User: The target is a carrier domain-containing protein from an unclassified Streptomyces: MTTTVGREAIEKFVTDALAGLGVDREAITPGAMLDDLEVDSLDLLELCQSIKLELGIPVRPKDFDGLESIAEVLELCARKDGTA

The starting binder is an antibody Fv: VH: EVQLQESGPSLVKPSQTLSLTCSVTGDSVKSHAWSWIRKFPGNKLEYMGYINLYGKTNYHPSLKSRISITRDTSKNQYYLQLNSVTTEDTATYYCARLQGDYWGQGTSVTVSS VL: DIVLTQSPATLSVTPGDSVSLSCRASQSVDLELHWYQQKSHESPRLLIKYATQSLSGIPSRFSGSGSGTDFTLSINSVETEDFGMYFCQQLDDYPFTFGGGTKLEIK

This is the structural model for those sequences.
Amino acid sequence: MTTTVGREAIEKFVTDALAGLGVDREAITPGAMLDDLEVDSLDLLELCQSIKLELGIPVRPKDFDGLESIAEVLELCARKDGTA
Amino acid sequence: EVQLQESGPSLVKPSQTLSLTCSVTGDSVKSHAWSWIRKFPGNKLEYMGYINLYGKTNYHPSLKSRISITRDTSKNQYYLQLNSVTTEDTATYYCARLQGDYWGQGTSVTVSS
Amino acid sequence: DIVLTQSPATLSVTPGDSVSLSCRASQSVDLELHWYQQKSHESPRLLIKYATQSLSGIPSRFSGSGSGTDFTLSINSVETEDFGMYFCQQLDDYPFTFGGGTKLEIK
């Protein structure tokens, strides 16, 4: 019935989604900063929507406020996945 | 180029089950979430439900007791099953990628004796 | 369920007019609102995503604004091909409901 997506699946999805937005796949590491990857506000809206709709993880654009790194995005997703 | 095409019967009798297929090309069914939407006479759109990357489904509460959305990733298709139809289920049925960027052409289904 | 109320139900205009279509949500949907056009005998076509974002292949005369509960689709200088139905859809919370639609018709 209801199952979590899991950390590895979240990481793969986020990496693939960012690469699809034009981010260099080799630069997508947990410590990478969103600003350094040139992820703008539209990119974040698309990422957020993709995570919510494709993975079923209940993230919203406001949850991304103040997040600076890939690791923080992944932790947000893992938290929302586990608490759903 | 992503393309979706609905197929199934155009006429179904009341109390029977409506079964529709969405065939997807140019994209993999397992890579996205996919939805079924219907348009009633009078131009009212109803979101029926979706199936996500992992096969998990969500259904409109009013349909939850009689709707099923499934997929076959090997055929690159996903399906709608709507049980116990009435004339109120007469509509044009669309399959669509959940994000709304790709839609099928729609298939008209009439529920009538 | 989040209710989307579109107004007006029908908008009669002459080609060349500029128009605004309203979509109001019963609770905040943040920016998770899309606009669609549906012409007779066609499938819906996504015009605007995330309330304000343009899409490739959509004429620049279409623009969206708003956030939260009040959203507007603007069509600058309506062309004859723009007549048809316009729907908003929220994708903030399930079920992902549609508005009742606005019919844009020739005056």

Which site are we looking at?

Reply: A mostly helical surface, where F13, L42, L45, L53 and L55 lie among acidic D40, D43, E46 and E54 and polar Q49 and S50, near the N-terminal loop. Target residues have no prefix, while H: and L: mark the antibody's heavy and light chains, each numbered sequentially. All structures and binding effects here are computed estimates, untested by experiment. Each variant is compared with the baseline, the best design so far.

User: The starting Fv has no reliable pose, so its contacts are unknown. Sort H:Y54K/L:D92G, in CDR-H2 and CDR-L3, into stronger binder, weaker binder or no change.

Reply: Weaker binder, by prediction. It trades an aromatic ring for a positive charge and removes an acid, but its pose is also uncertain, so no contacts explain the drop.

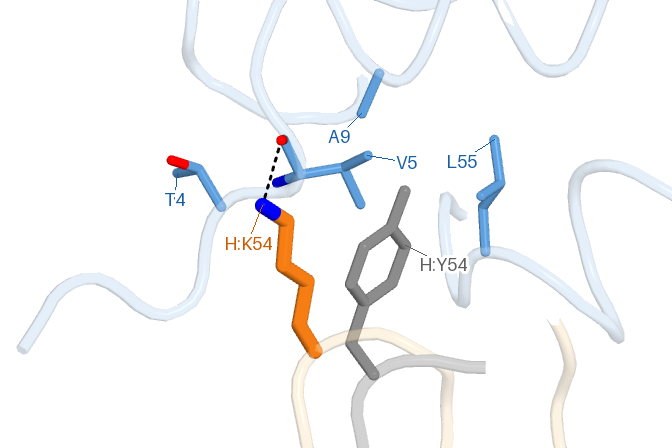
H:Y54K near target V5, A9 and L55, with the old side chain gray, the new one orange and target residues blue. In every panel, a dashed line is a polar contact in that particular model; the description keeps to bonds found in a majority of the models.

User: Is H:A33K, replacing a small CDR-H1 residue with no known partner, a weaker or stronger binder?

Reply: Weaker, the prediction suggests. Lysine's length or charge may fit poorly, though the pose remains unresolved.

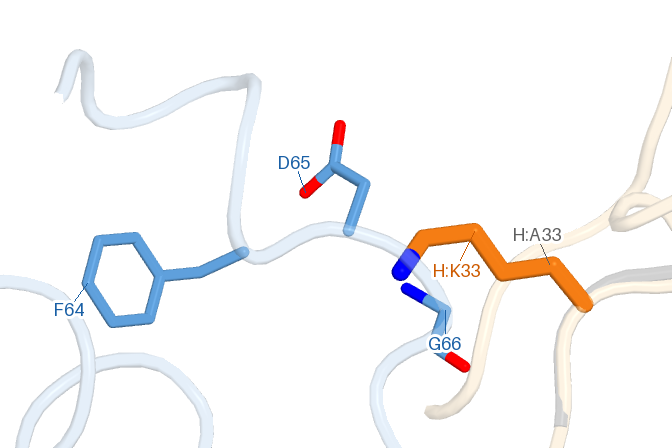
H:A33K near target F64, D65 and G66, with the old binder laid onto the new pose.

User: How does L:Y50V/L:D92E fare, shrinking a CDR-L2 side chain and lengthening the CDR-L3 acid?

Reply: About equally in the model. Contacts are undefined before and after, and the baseline stays.

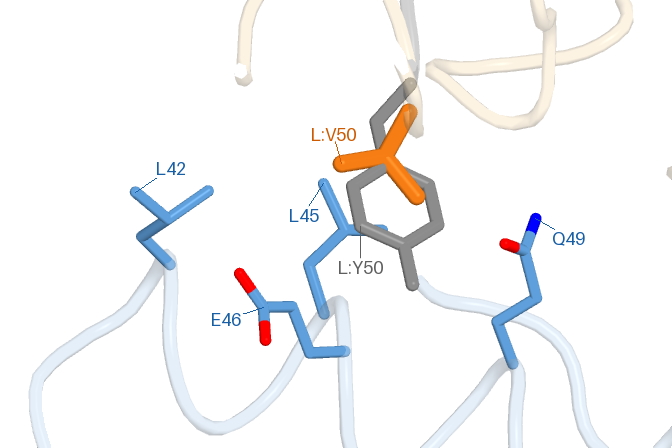
L:Y50V near target L42, L45, E46 and Q49.

User: Does H:K56E/L:D93N, reversing a CDR-H2 charge and neutralising one in CDR-L3, make a better binder?

Reply: No, a worse one is predicted. Neither version docks convincingly, so the cause is unclear.

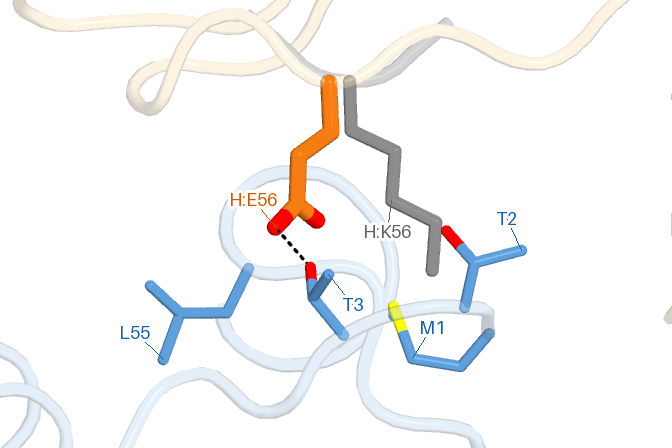
H:K56E near target M1, T2, T3 and L55.

User: H:L53W/L:L31E replaces leucines in CDR-H2 and CDR-L1, neither with established contacts. Is complex formation favoured or disfavoured?

Reply: Disfavoured, as modelled. The added bulk or the added charge could be responsible, but there is no dependable structure to consult.

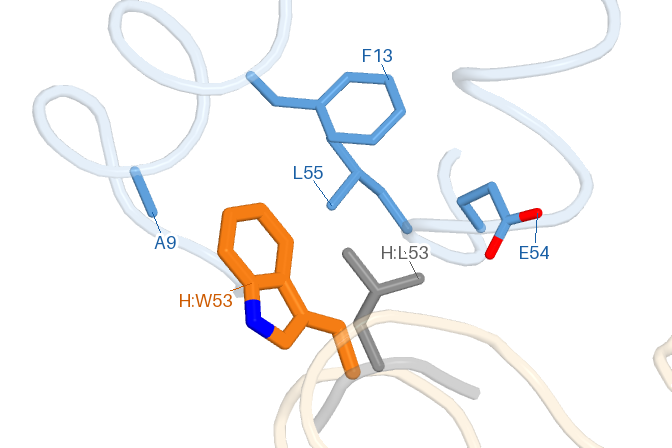
H:L53W near target A9, F13, E54 and L55.

User: Where would you sort L:D92R, reversing that CDR-L3 charge alone: stronger, weaker or unchanged?

Reply: Weaker, by prediction, with the pose still unsettled. Adding positive charge against an acidic target is apparently not enough.

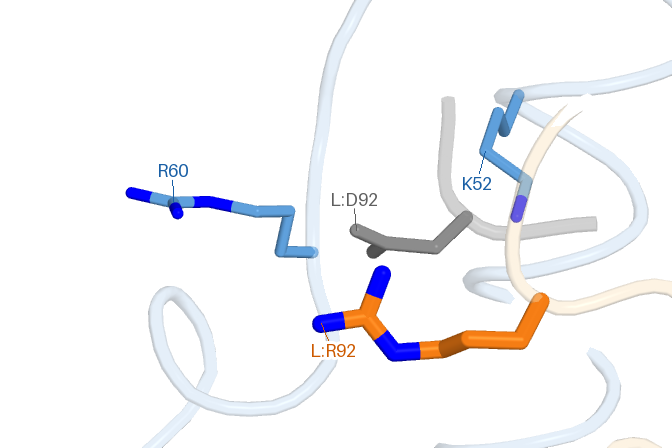
L:D92R near target K52 and R60.

User: Is L:Y50R/L:D93E, putting arginine in CDR-L2 and a longer acid in CDR-L3, a weaker or stronger partner?

Reply: Weaker, it appears from the model. No trustworthy interface emerges to explain why.

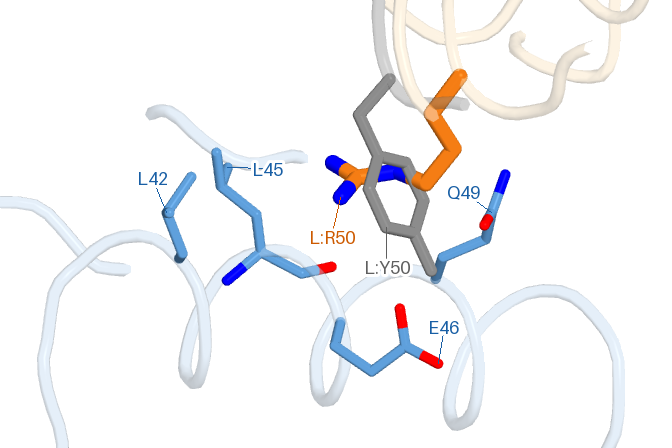
L:Y50R near target L42, L45, E46 and Q49.

User: How does H:A33V/L:D92V fare, with valines in CDR-H1 and CDR-L3?

Reply: It is predicted to fare worse, again without defined contacts. Both larger residues tried at H:33 accompany losses, hinting at limited room, though valine is not tested alone.

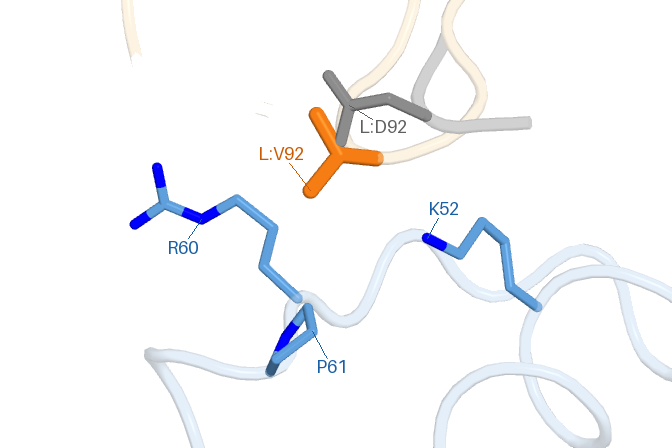
L:D92V near target K52, R60 and P61.

User: H:L98I swaps a CDR-H3 leucine, with no assignable contacts, for its isomer. Does that make a better binder?

Reply: Yes, a far better one in the prediction, and it becomes the baseline. A credible pose appears, with H:I98 against target L53. Isoleucine branches closer to the backbone, which may shape the loop to fit that leucine, although one contact hardly explains so large a gain.

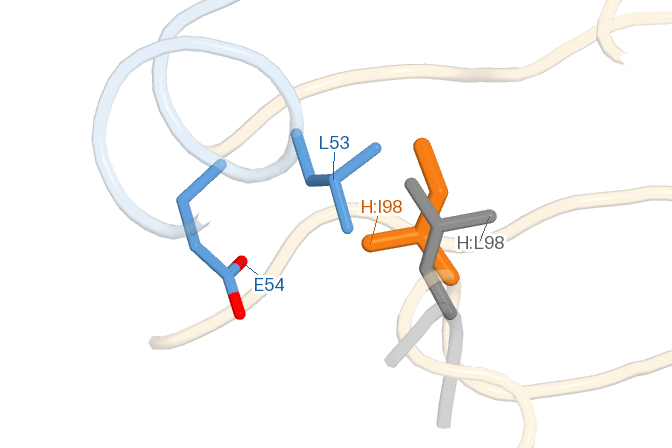
H:L98I beside target L53 and E54.

User: Now H:Y54 rests on target V5 and L55, and H:Q99 in CDR-H3 hydrogen-bonds to E54. Is complex formation favoured or disfavoured by H:Y54P/H:Q99F?

Reply: Strongly favoured, as modelled, so both carry forward. H:P54 keeps only L55, while H:F99 gives up the hydrogen bond and lies across Q49, S50, L53 and E54. H:N52 meets E54, and H:L53 gains contact with L55 and a backbone-to-backbone hydrogen bond with E54. Meanwhile L:D30 and L:E32 leave P61, and L:E32 loses its salt bridge to K52.

The phenyl ring probably buries more helix surface, and proline may stiffen CDR-H2, but their contributions cannot be separated.

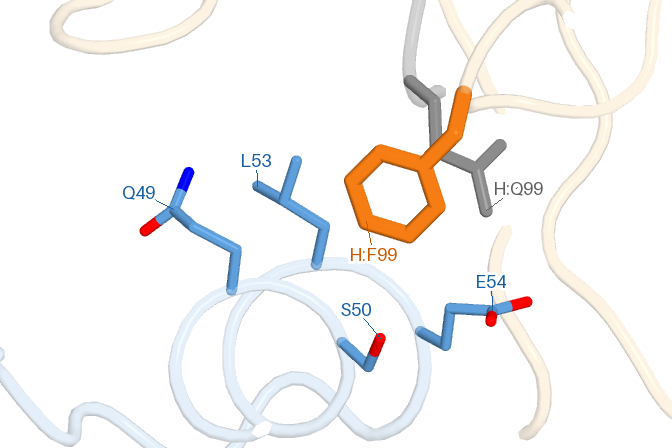
H:Q99F beside target Q49, S50, L53 and E54.

User: H:Y50 in CDR-H2 only grazes target L53, while H:I98 now contacts L53 and E54. Sort H:Y50A/H:I98K: stronger, weaker or unchanged?

Reply: Weaker, by prediction, so the baseline stands. H:A50 has no lasting contact, and H:K98 touches only E54, without a salt bridge. H:F99 loses S50 and E54, and H:L53 loses L55. The light chain gains contacts with P61 and Q49 and a salt bridge from L:D92 to R60, but these apparently cannot compensate. Removing nonpolar cover from target L53 is a plausible cause, through either replacement.

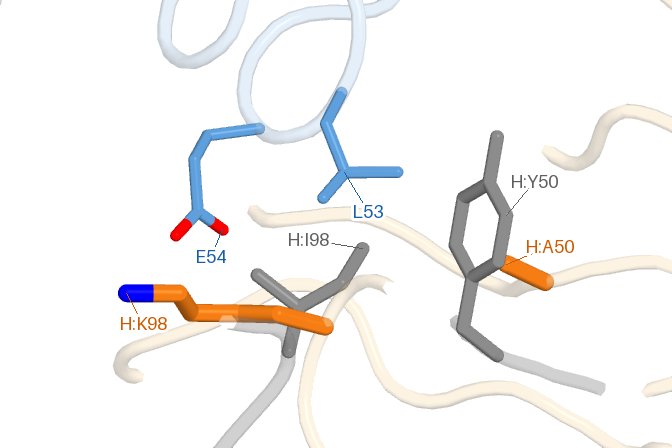
H:Y50A/H:I98K beside target L53 and E54.

User: L:Q53 in CDR-L2 leans on target L42. Is L:Q53R a weaker or stronger partner?

Reply: Stronger, the model suggests, making it the new baseline. Arginine keeps L42 and forms salt bridges with D40 and D43, while L:K49 gains contact with E46 and L:Y50 with L42. Its long stem can lie along the leucine as its charged tip reaches both acids, which likely explains the gain.

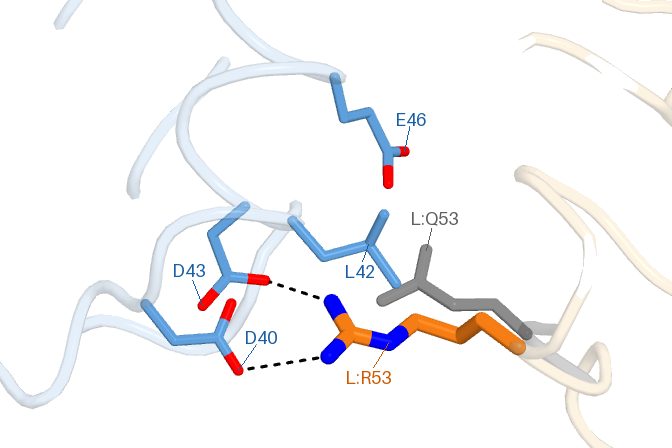
L:Q53R beside target D40, L42, D43 and E46.

User: H:L53 touches target F13 and E54 and holds its backbone hydrogen bond to E54, while H:K56 has no regular partner. How does H:L53I/H:K56D fare?

Reply: Better in the prediction, and both join the baseline. H:I53 keeps those interactions and adds L55. H:D56 touches T2 and hydrogen-bonds to T3, including its backbone, and H:P54 also reaches T3. Isoleucine may fit the hydrophobic patch more closely, and the short aspartate may anchor the N-terminal loop, but neither is tested alone.

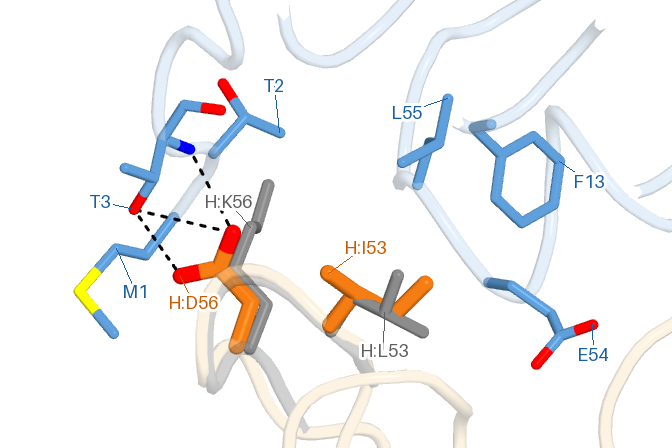
H:L53I/H:K56D beside target T2, T3, F13, E54 and L55.

User: L:L31 in CDR-L1 sits against target L45. Does L:L31A make a better binder?

Reply: No, it is predicted to be about the same, so leucine stays. Alanine just brushes L42 and L45, suggesting that the larger side chain contributes little.

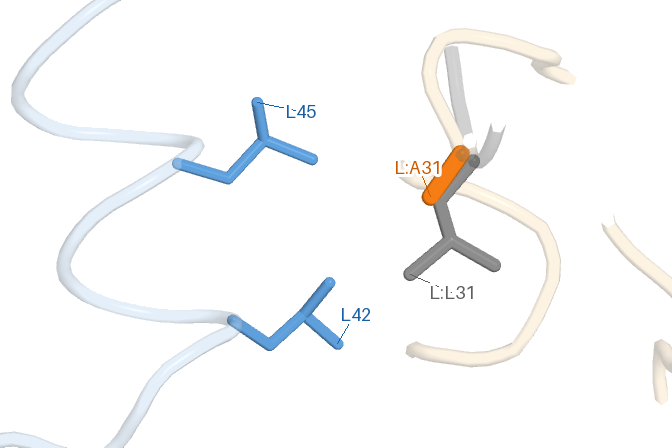
L:L31A beside target L42 and L45.

User: H:I53 contacts target F13, E54 and L55, and L:R53 pairs with D40 and D43 while touching L42. Is complex formation favoured or disfavoured by H:I53W/L:R53L?

Reply: Disfavoured, as modelled, and neither is kept. H:W53 reaches V5, A9, F13 and L55 and retains the backbone hydrogen bond, and H:D56 gains packing against T3. However, H:I53's packing against E54 is not reproduced, H:N52 and H:I98 lose E54 too, and L:Y50 loses L42. L:L53 keeps L42 but cannot form salt bridges. Losing those probably hurts, and tryptophan's bulk may also disturb the fit around E54.

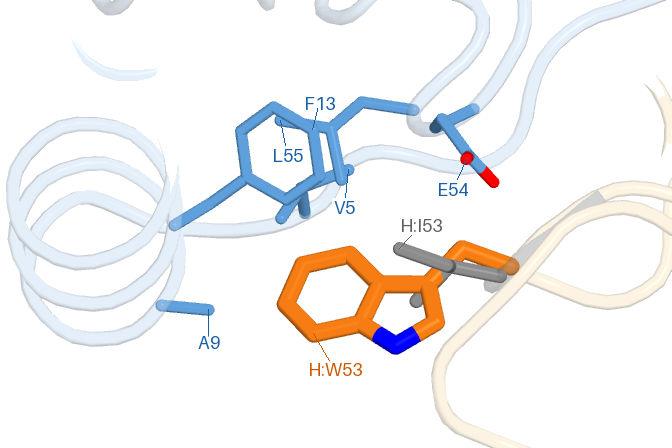
H:I53W beside target V5, A9, F13, E54 and L55.

User: Which design is best overall?

Reply: The one carrying H:L53I/H:Y54P/H:K56D/H:L98I/H:Q99F/L:Q53R, predicted to bind far better than the start, with a confidently modelled interface: VH: EVQLQESGPSLVKPSQTLSLTCSVTGDSVKSHAWSWIRKFPGNKLEYMGYINIPGDTNYHPSLKSRISITRDTSKNQYYLQLNSVTTEDTATYYCARIFGDYWGQGTSVTVSS VL: DIVLTQSPATLSVTPGDSVSLSCRASQSVDLELHWYQQKSHESPRLLIKYATRSLSGIPSRFSGSGSGTDFTLSINSVETEDFGMYFCQQLDDYPFTFGGGTKLEIK

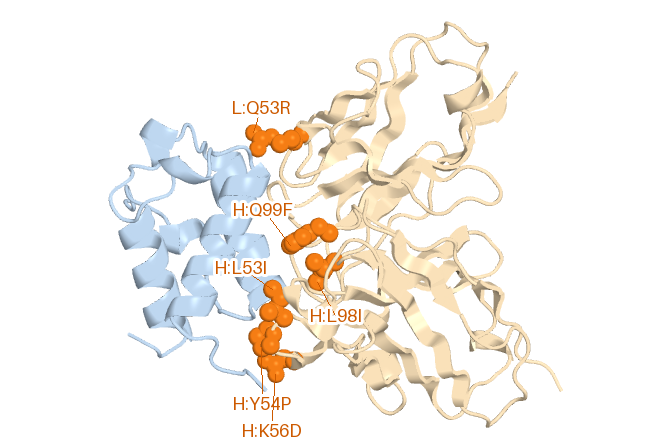
The whole final complex, with the target pale blue, the binder pale orange and side chains that differ from the start as orange spheres.

User: What does this target want from a binder?

Reply: The predictions favour nonpolar cover for target L53, supplied by branched H:I98, aromatic H:F99 and L:F96, with H:I53 and H:P54 over the patch formed by F13 and L55. Target E54 takes hydrogen bonds from H:H32 and the backbones of H:A33 and H:I53, while a short acid at H:56 suits T3.

On the light chain, they favour long basic side chains facing the acids: L:R53 for D40 and D43, and L:K49 for E46. Aromatic L:Y50 spans L42, L45, E46 and Q49, L:E32 hydrogen-bonds to Q49, and L:31 tolerates alanine.

They argue against lysine at H:33 and arginine at L:92, though both are tried only before a pose emerges. From paired replacements, they also caution against enlarging H:53 to tryptophan, stripping the charge from L:53, or removing the nonpolar cover that H:50 and H:98 give target L53.